Mutations in a minibinder against a Bacteroidales DUF2007 protein

The starting design was a helical minibinder of 94 residues, set against the DUF2007 domain-containing protein of a Bacteroidales bacterium. All structures and binding effects described here were computed, and none was measured.

Target sequence: MDENWQEVFSTSQPWQAEMAKQILEENGIAAVVVNRKDSSYLFGEINVYTELTHADQAKELLKELKG

Starting binder sequence: SMPYKKEVERVREEGKKAKSKEEMWDLVSRAFEAILLLKDEEDEEEEEKERKELKKLRKEMIEVVKNIAKKLKEEQGMGEKIARAIYDDLEILN

The binder lay on the target with its second and fourth helices. Its Val28, Phe32, Ala85, Ile86 and Asp89 gathered around Trp15, on a target helix, and Asp89 also hydrogen-bonded to that residue's backbone. Binder Trp25 and Ile82 rested on target Met19, while binder Ser29 hydrogen-bonded to target Gln13 and Gln16. Toward the edges, binder Glu22 and Asp26 faced target Glu64 and Lys66, and binder Ile92 touched Tyr41 in a target loop.

The first variant, W25L in helix 2, increased predicted affinity greatly. The tryptophan had lain against target Met19 and Leu65; the leucine kept Met19 and exchanged Leu65 for Trp15. A smaller aliphatic side chain probably fitted better beside the target's indole ring. This variant became the baseline.

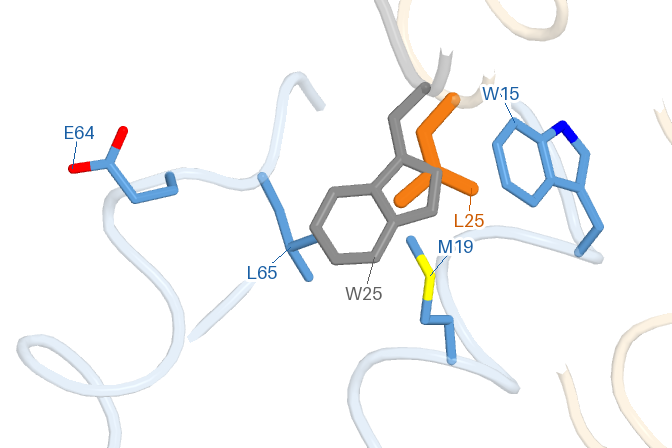
W25L, with the old side chain in gray, the new one in orange, and target Trp15, Met19, Glu64 and Leu65 in blue. In every panel, a dashed line is a polar contact in that particular model; the text counts only contacts that most of the models share.

D26N, at the next position, left predicted affinity about the same and was not kept. The aspartate's salt bridge to target Lys66 disappeared, and the neutral asparagine found no lasting partner. That charge pair apparently contributed little, as is common for salt bridges exposed to water.

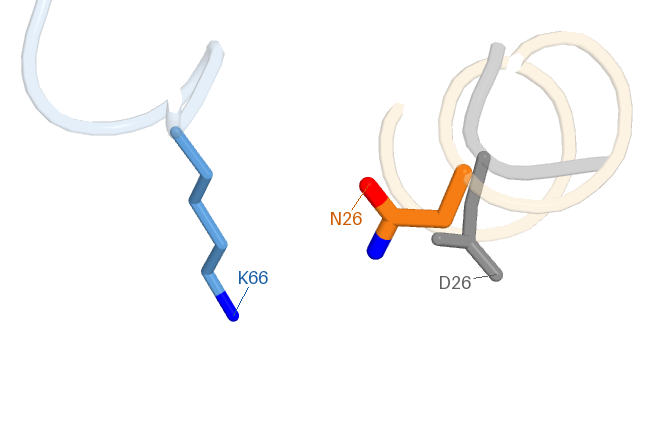
D26N beside target Lys66.

With K81Y and I86T together in helix 4, predicted affinity decreased sharply. In the baseline, binder Lys81 had touched target Glu18, and binder Ile86 had pressed on target Trp15. The variant could not be placed reliably on the target, so its contacts were unknown, and this pair alone could not show which mutation did the harm.

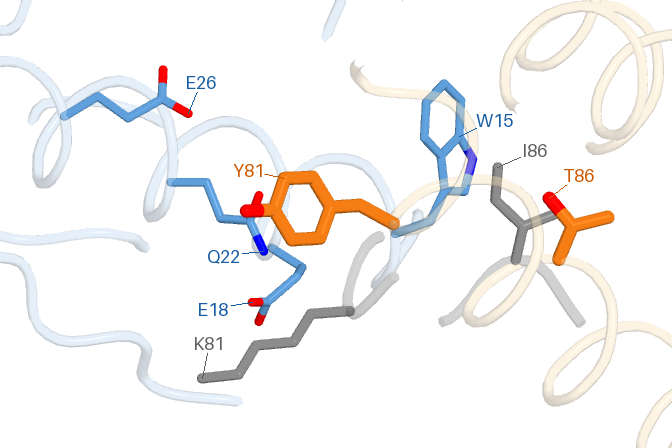
K81Y and I86T laid onto the baseline pose, with target Trp15, Glu18, Gln22 and Glu26.

D26A made no appreciable difference to predicted affinity, and the baseline stood. Like asparagine, alanine gave up the salt bridge to target Lys66 and put nothing in its place. Neither the charge nor the polar end of this binder side chain seemed necessary.

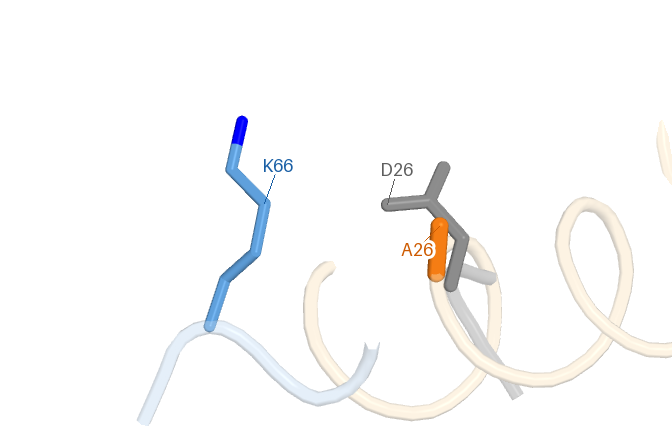
D26A beside target Lys66.

Combining V28D, G79S and I86Q caused a large decrease in predicted affinity. Binder Val28 and Ile86 had both lain against target Trp15, whereas Gly79, in a binder loop, had no regular partner. No dependable pose emerged. Putting a charge and an amide beside the indole plausibly spoiled its nonpolar surroundings, though the three effects could not be separated.

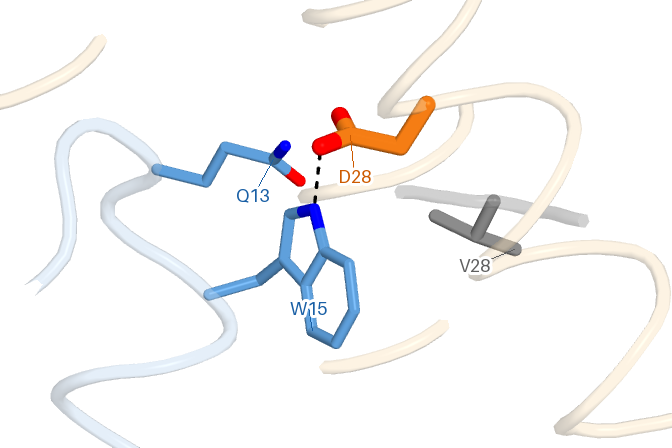
V28D with target Gln13 and Trp15.

I86T alone also decreased predicted affinity greatly, and again the binding pose was uncertain. Threonine is branched like isoleucine but shorter and more polar, so it probably could not replace the hydrophobic contact with target Trp15. This mutation was enough to account for the earlier loss with K81Y, leaving the tyrosine's own effect unknown.

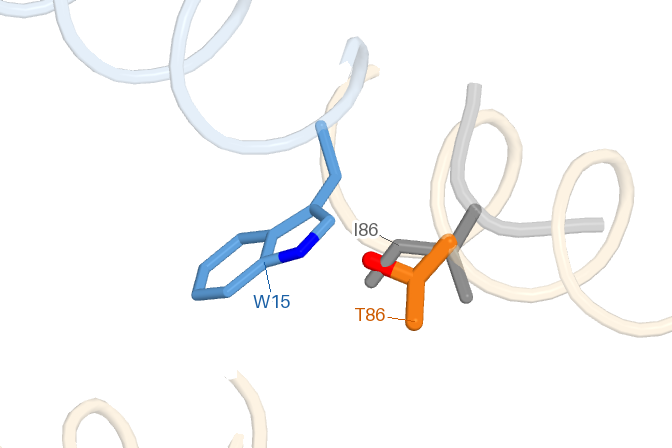
I86T with target Trp15.

E22K with G79S increased predicted affinity, and both were carried forward. Binder Glu22 had sat near the like charge of target Glu64, and the lysine now lay against that residue. Binder Ser79 gave the loop a hydrogen bond to target Gln22 that glycine had lacked. Relief of repulsion, the added bond or both could explain the gain, which came even though binder Asp26 lost its salt bridge.

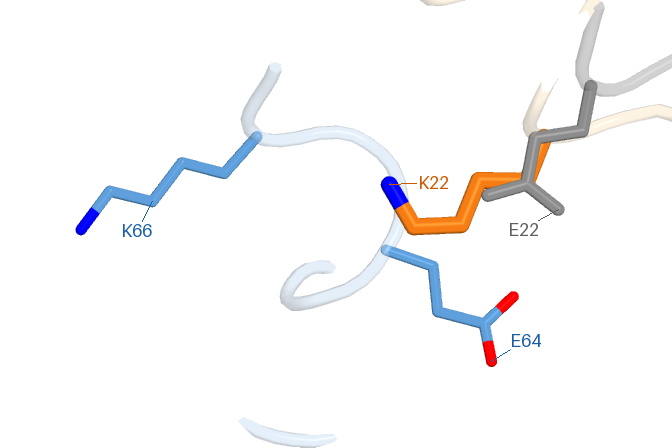
E22K with target Glu64 and Lys66.

A variant carrying K21A, D26T and L36P in helix 2 showed a steep decrease in predicted affinity. Binder Lys21 and Asp26 had only grazed target Met19 and Lys66, so little contact was lost there. Pro36 reached target Tyr41 and Leu42, which the leucine had not, while binder Asp89 stopped leaning on target Trp15. Proline lacks a backbone amide hydrogen and may have distorted the helix, but it was not tested alone.

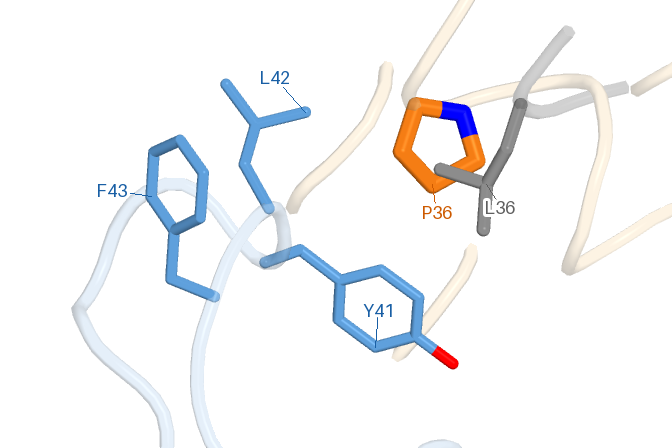
L36P with target Tyr41, Leu42 and Phe43.

R30D, L36T and D40V together increased predicted affinity and formed the next baseline. None of the three original helix 2 residues had held a lasting contact with the target. Asp30 now made a salt bridge to target Lys66, and Thr36 and Val40 both settled against target Leu42. Charge complementarity and wider coverage of the hydrophobic loop were both plausible contributors.

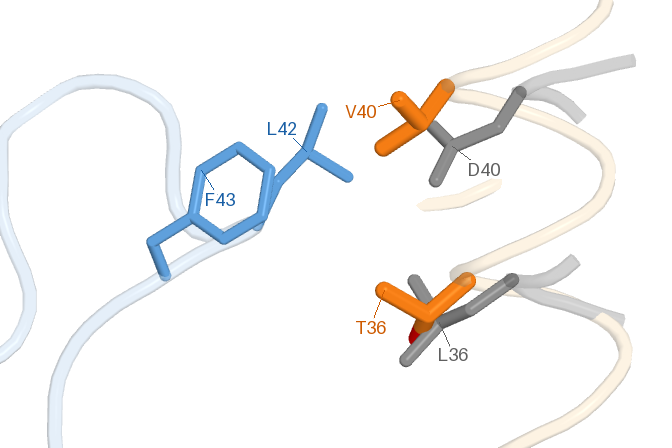
L36T and D40V with target Leu42 and Phe43.

After E9K, D30E and F32L, predicted affinity was essentially unchanged, and none was retained. Binder position 9, in helix 1, stayed out of contact. Glu30 preserved the salt bridge to target Lys66, and Leu32 met target Gln13 and Trp15 as phenylalanine had, suggesting that an aromatic ring was not essential. New contacts with target Tyr41 came alongside a lost hydrogen bond to target Gln16.

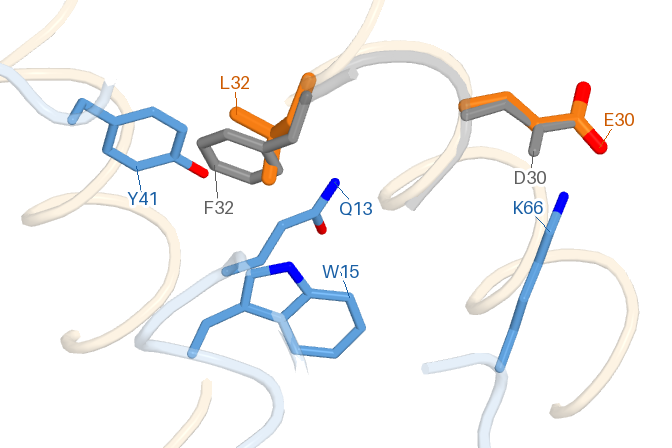
F32L and D30E with target Gln13, Trp15, Tyr41 and Lys66.

K22H held predicted affinity about level, so lysine stayed. Histidine remained against target Glu64 and added hydrogen bonds to its side chain and backbone. These brought no evident benefit, perhaps because they merely replaced bonds to water.

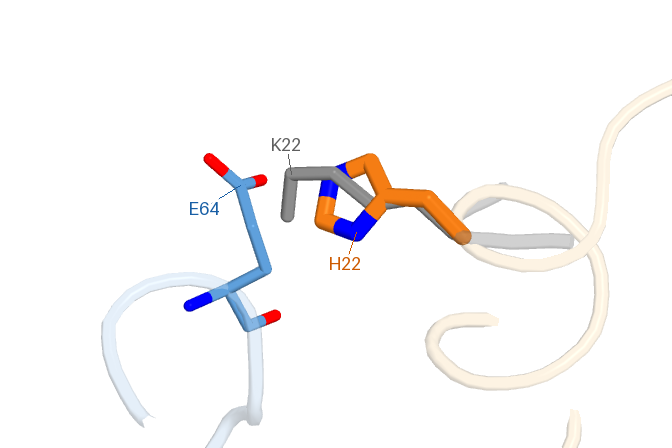
K22H beside target Glu64.

Pairing D30E with I82L decreased predicted affinity. This time Glu30 made no salt bridge to target Lys66. In helix 4, Leu82 kept the isoleucine's contacts with target Glu18 and Met19 but traded Gln22 for Trp15, and binder Lys22 came away from target Glu64. Since D30E had been tolerated in other company, the altered branching at position 82 was a possible cause, although the lost salt bridge could also have mattered.

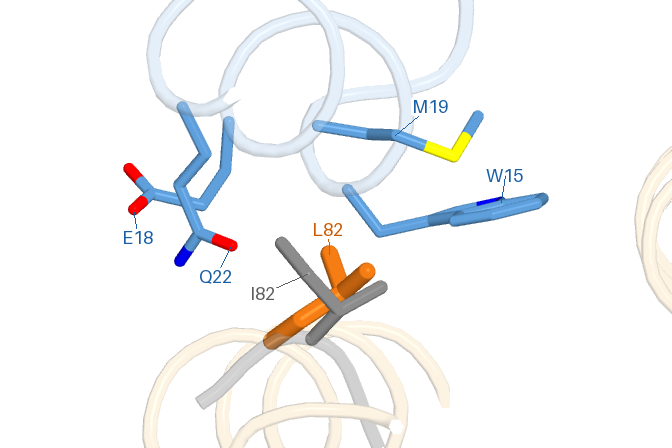
I82L with target Trp15, Glu18, Met19 and Gln22.

A85I produced no clear change in predicted affinity and was set aside. The larger helix 4 side chain added target Pro14 to the alanine's contacts with Trp15 and Glu18. However, binder Asp89 lost its hydrogen bond to the Trp15 backbone, and binder Lys81 came near the like charge of target Lys21. Gains and losses may have cancelled.

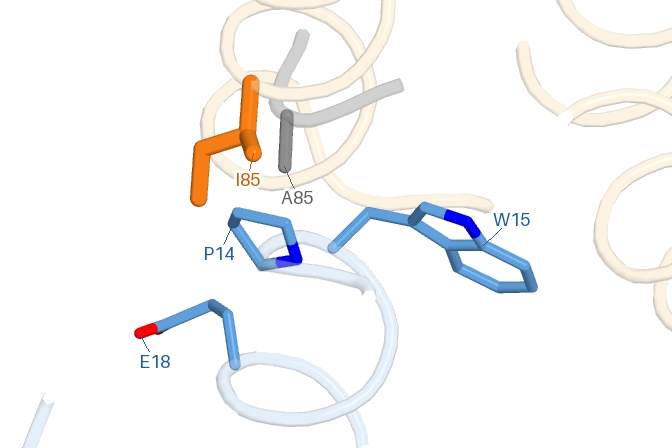
A85I with target Pro14, Trp15 and Glu18.

With D26Q, predicted affinity stayed much as it was, as did the baseline. Asp26 had been resting on target Lys66, which the glutamine only brushed, and binder Asp30 lost its salt bridge to the same lysine. Pairing with Lys66 again appeared dispensable.

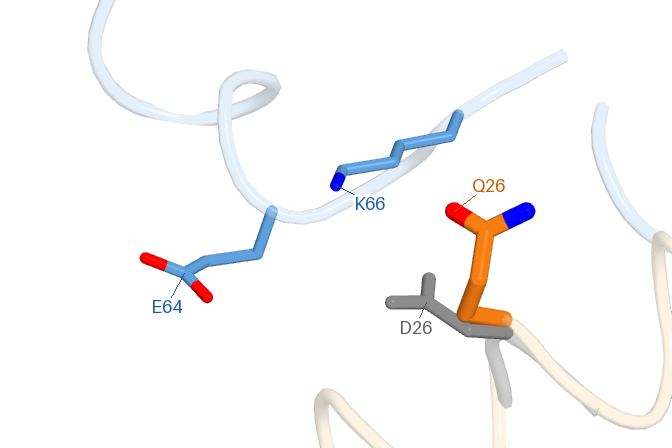
D26Q with target Glu64 and Lys66.

D89N in helix 4 brought a large decrease in predicted affinity. Asparagine retained the contact with target Pro14 and the hydrogen bond to the Trp15 backbone, but no longer packed against Trp15. So small a shift hardly explained the size of the loss. One possibility was that a carboxylate suits this site near the start of a target helix, where backbone amides favor a negative partner.

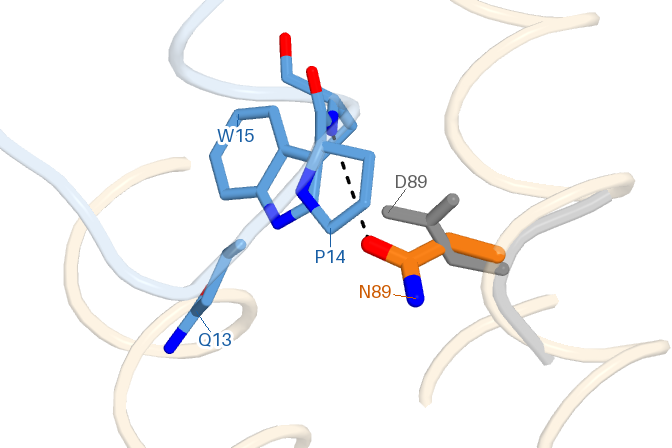
D89N with target Gln13, Pro14 and Trp15.

V40I increased predicted affinity and entered the baseline. Valine had touched only target Leu42, while isoleucine, one carbon larger, reached Phe43 as well. The gain probably came from burying more of this hydrophobic target loop against helix 2.

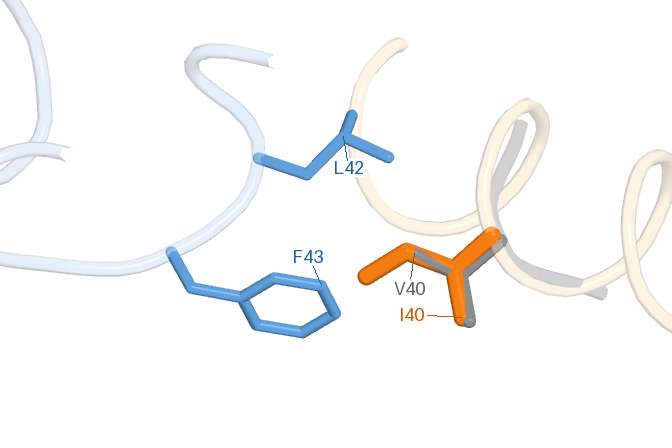
V40I with target Leu42 and Phe43.

When T36V and I82L were made together, predicted affinity decreased. Val36 sat on target Leu42 just as threonine had, while Leu82 once more left target Gln22 for Trp15. The same shift in two weaker-ranked variants suggested a preference for isoleucine at binder position 82, though I82L was never isolated.

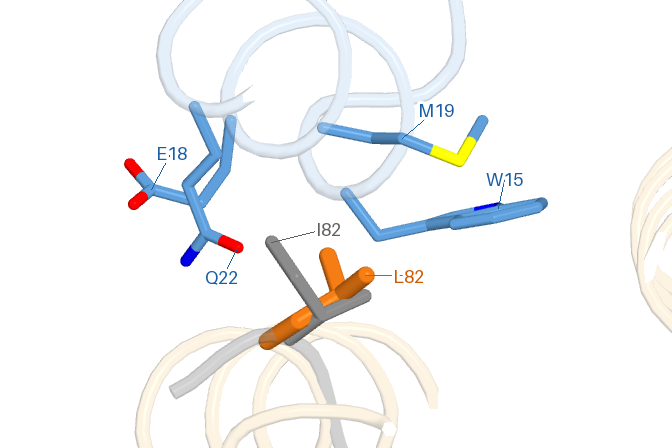
I82L among target Trp15, Glu18, Met19 and Gln22.

S29D, D89E and I92E in combination decreased predicted affinity severely. Binder Asp29 still hydrogen-bonded to target Gln13 and gained a salt bridge to Lys66, but lost the serine's bond to Gln16. Glu89 held the target Trp15 backbone, yet lay against Gln13 and Pro14 instead of Pro14 and Trp15. Glu92 gave up the isoleucine's contact with target Tyr41. Reduced packing on the two aromatic residues was a plausible cause, with no single mutation identifiable as responsible.

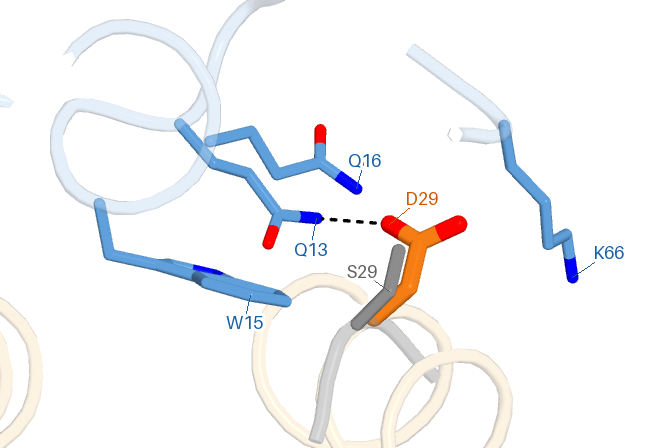
S29D with target Gln13, Trp15, Gln16 and Lys66.

K21M with E33D, both in helix 2, had no notable effect on predicted affinity and was not adopted. Binder position 21 had no lasting target contact before or after. Asp33 hydrogen-bonded to target Gln13, which the glutamate had scarcely reached, but an extra polar contact again seemed to add little.

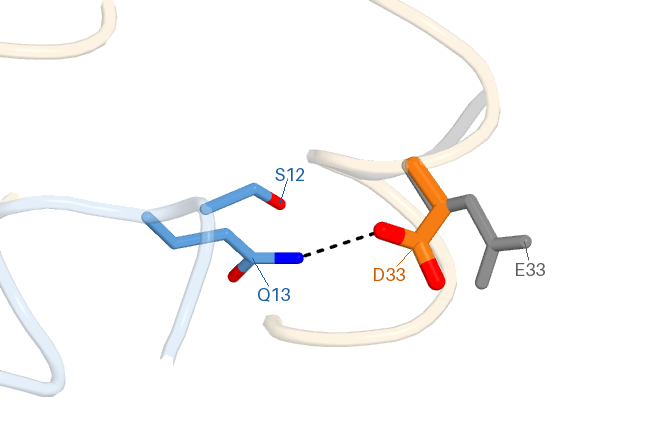
E33D with target Ser12 and Gln13.

The best design overall was the baseline established by V40I. It differed from the start by E22K, W25L, R30D, L36T, D40I and G79S, with a large increase in predicted affinity and a confidently modelled interface.

Final binder sequence: SMPYKKEVERVREEGKKAKSKKEMLDLVSDAFEAITLLKIEEDEEEEEKERKELKKLRKEMIEVVKNIAKKLKEEQGMSEKIARAIYDDLEILN

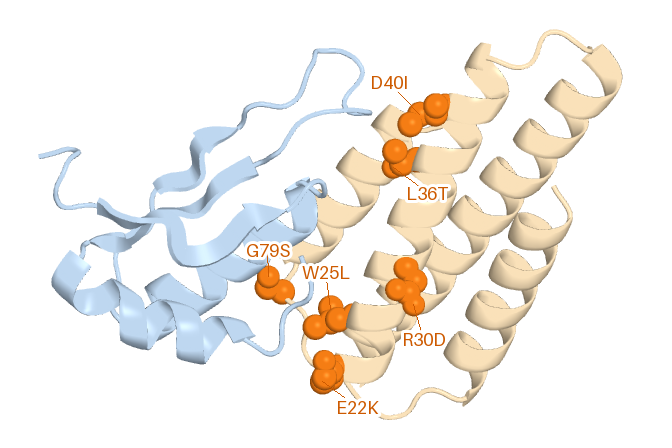
The final complex, with the target in pale blue, the binder in pale orange and the side chains that differ from the start as orange spheres.

The predictions favored a binder that surrounds target Trp15 and Met19 with well-fitted nonpolar side chains. On the binder, that meant leucine over tryptophan at 25, isoleucine at 86 and probably at 82, and Val28 alongside them, with some latitude among hydrophobic residues at 32 and 85. Aspartate was strongly preferred to asparagine at binder position 89, against the target Trp15 backbone. The target loop of Tyr41, Leu42 and Phe43 offered a second hydrophobic patch, covered by binder Thr36, Ile40 and Ile92, with the clearest evidence for Ile40.

At the polar rim, the predictions favored lysine or histidine at binder position 22, facing target Glu64, together with binder Ser79 facing target Gln22. Binder position 26 was permissive, and salt bridges to target Lys66 seemed optional. The changes to avoid were polar side chains in the nonpolar cluster around target Trp15, loss of the charge at binder position 89 and, on evidence from combined mutations only, proline within helix 2 or the acidic set of S29D, D89E and I92E.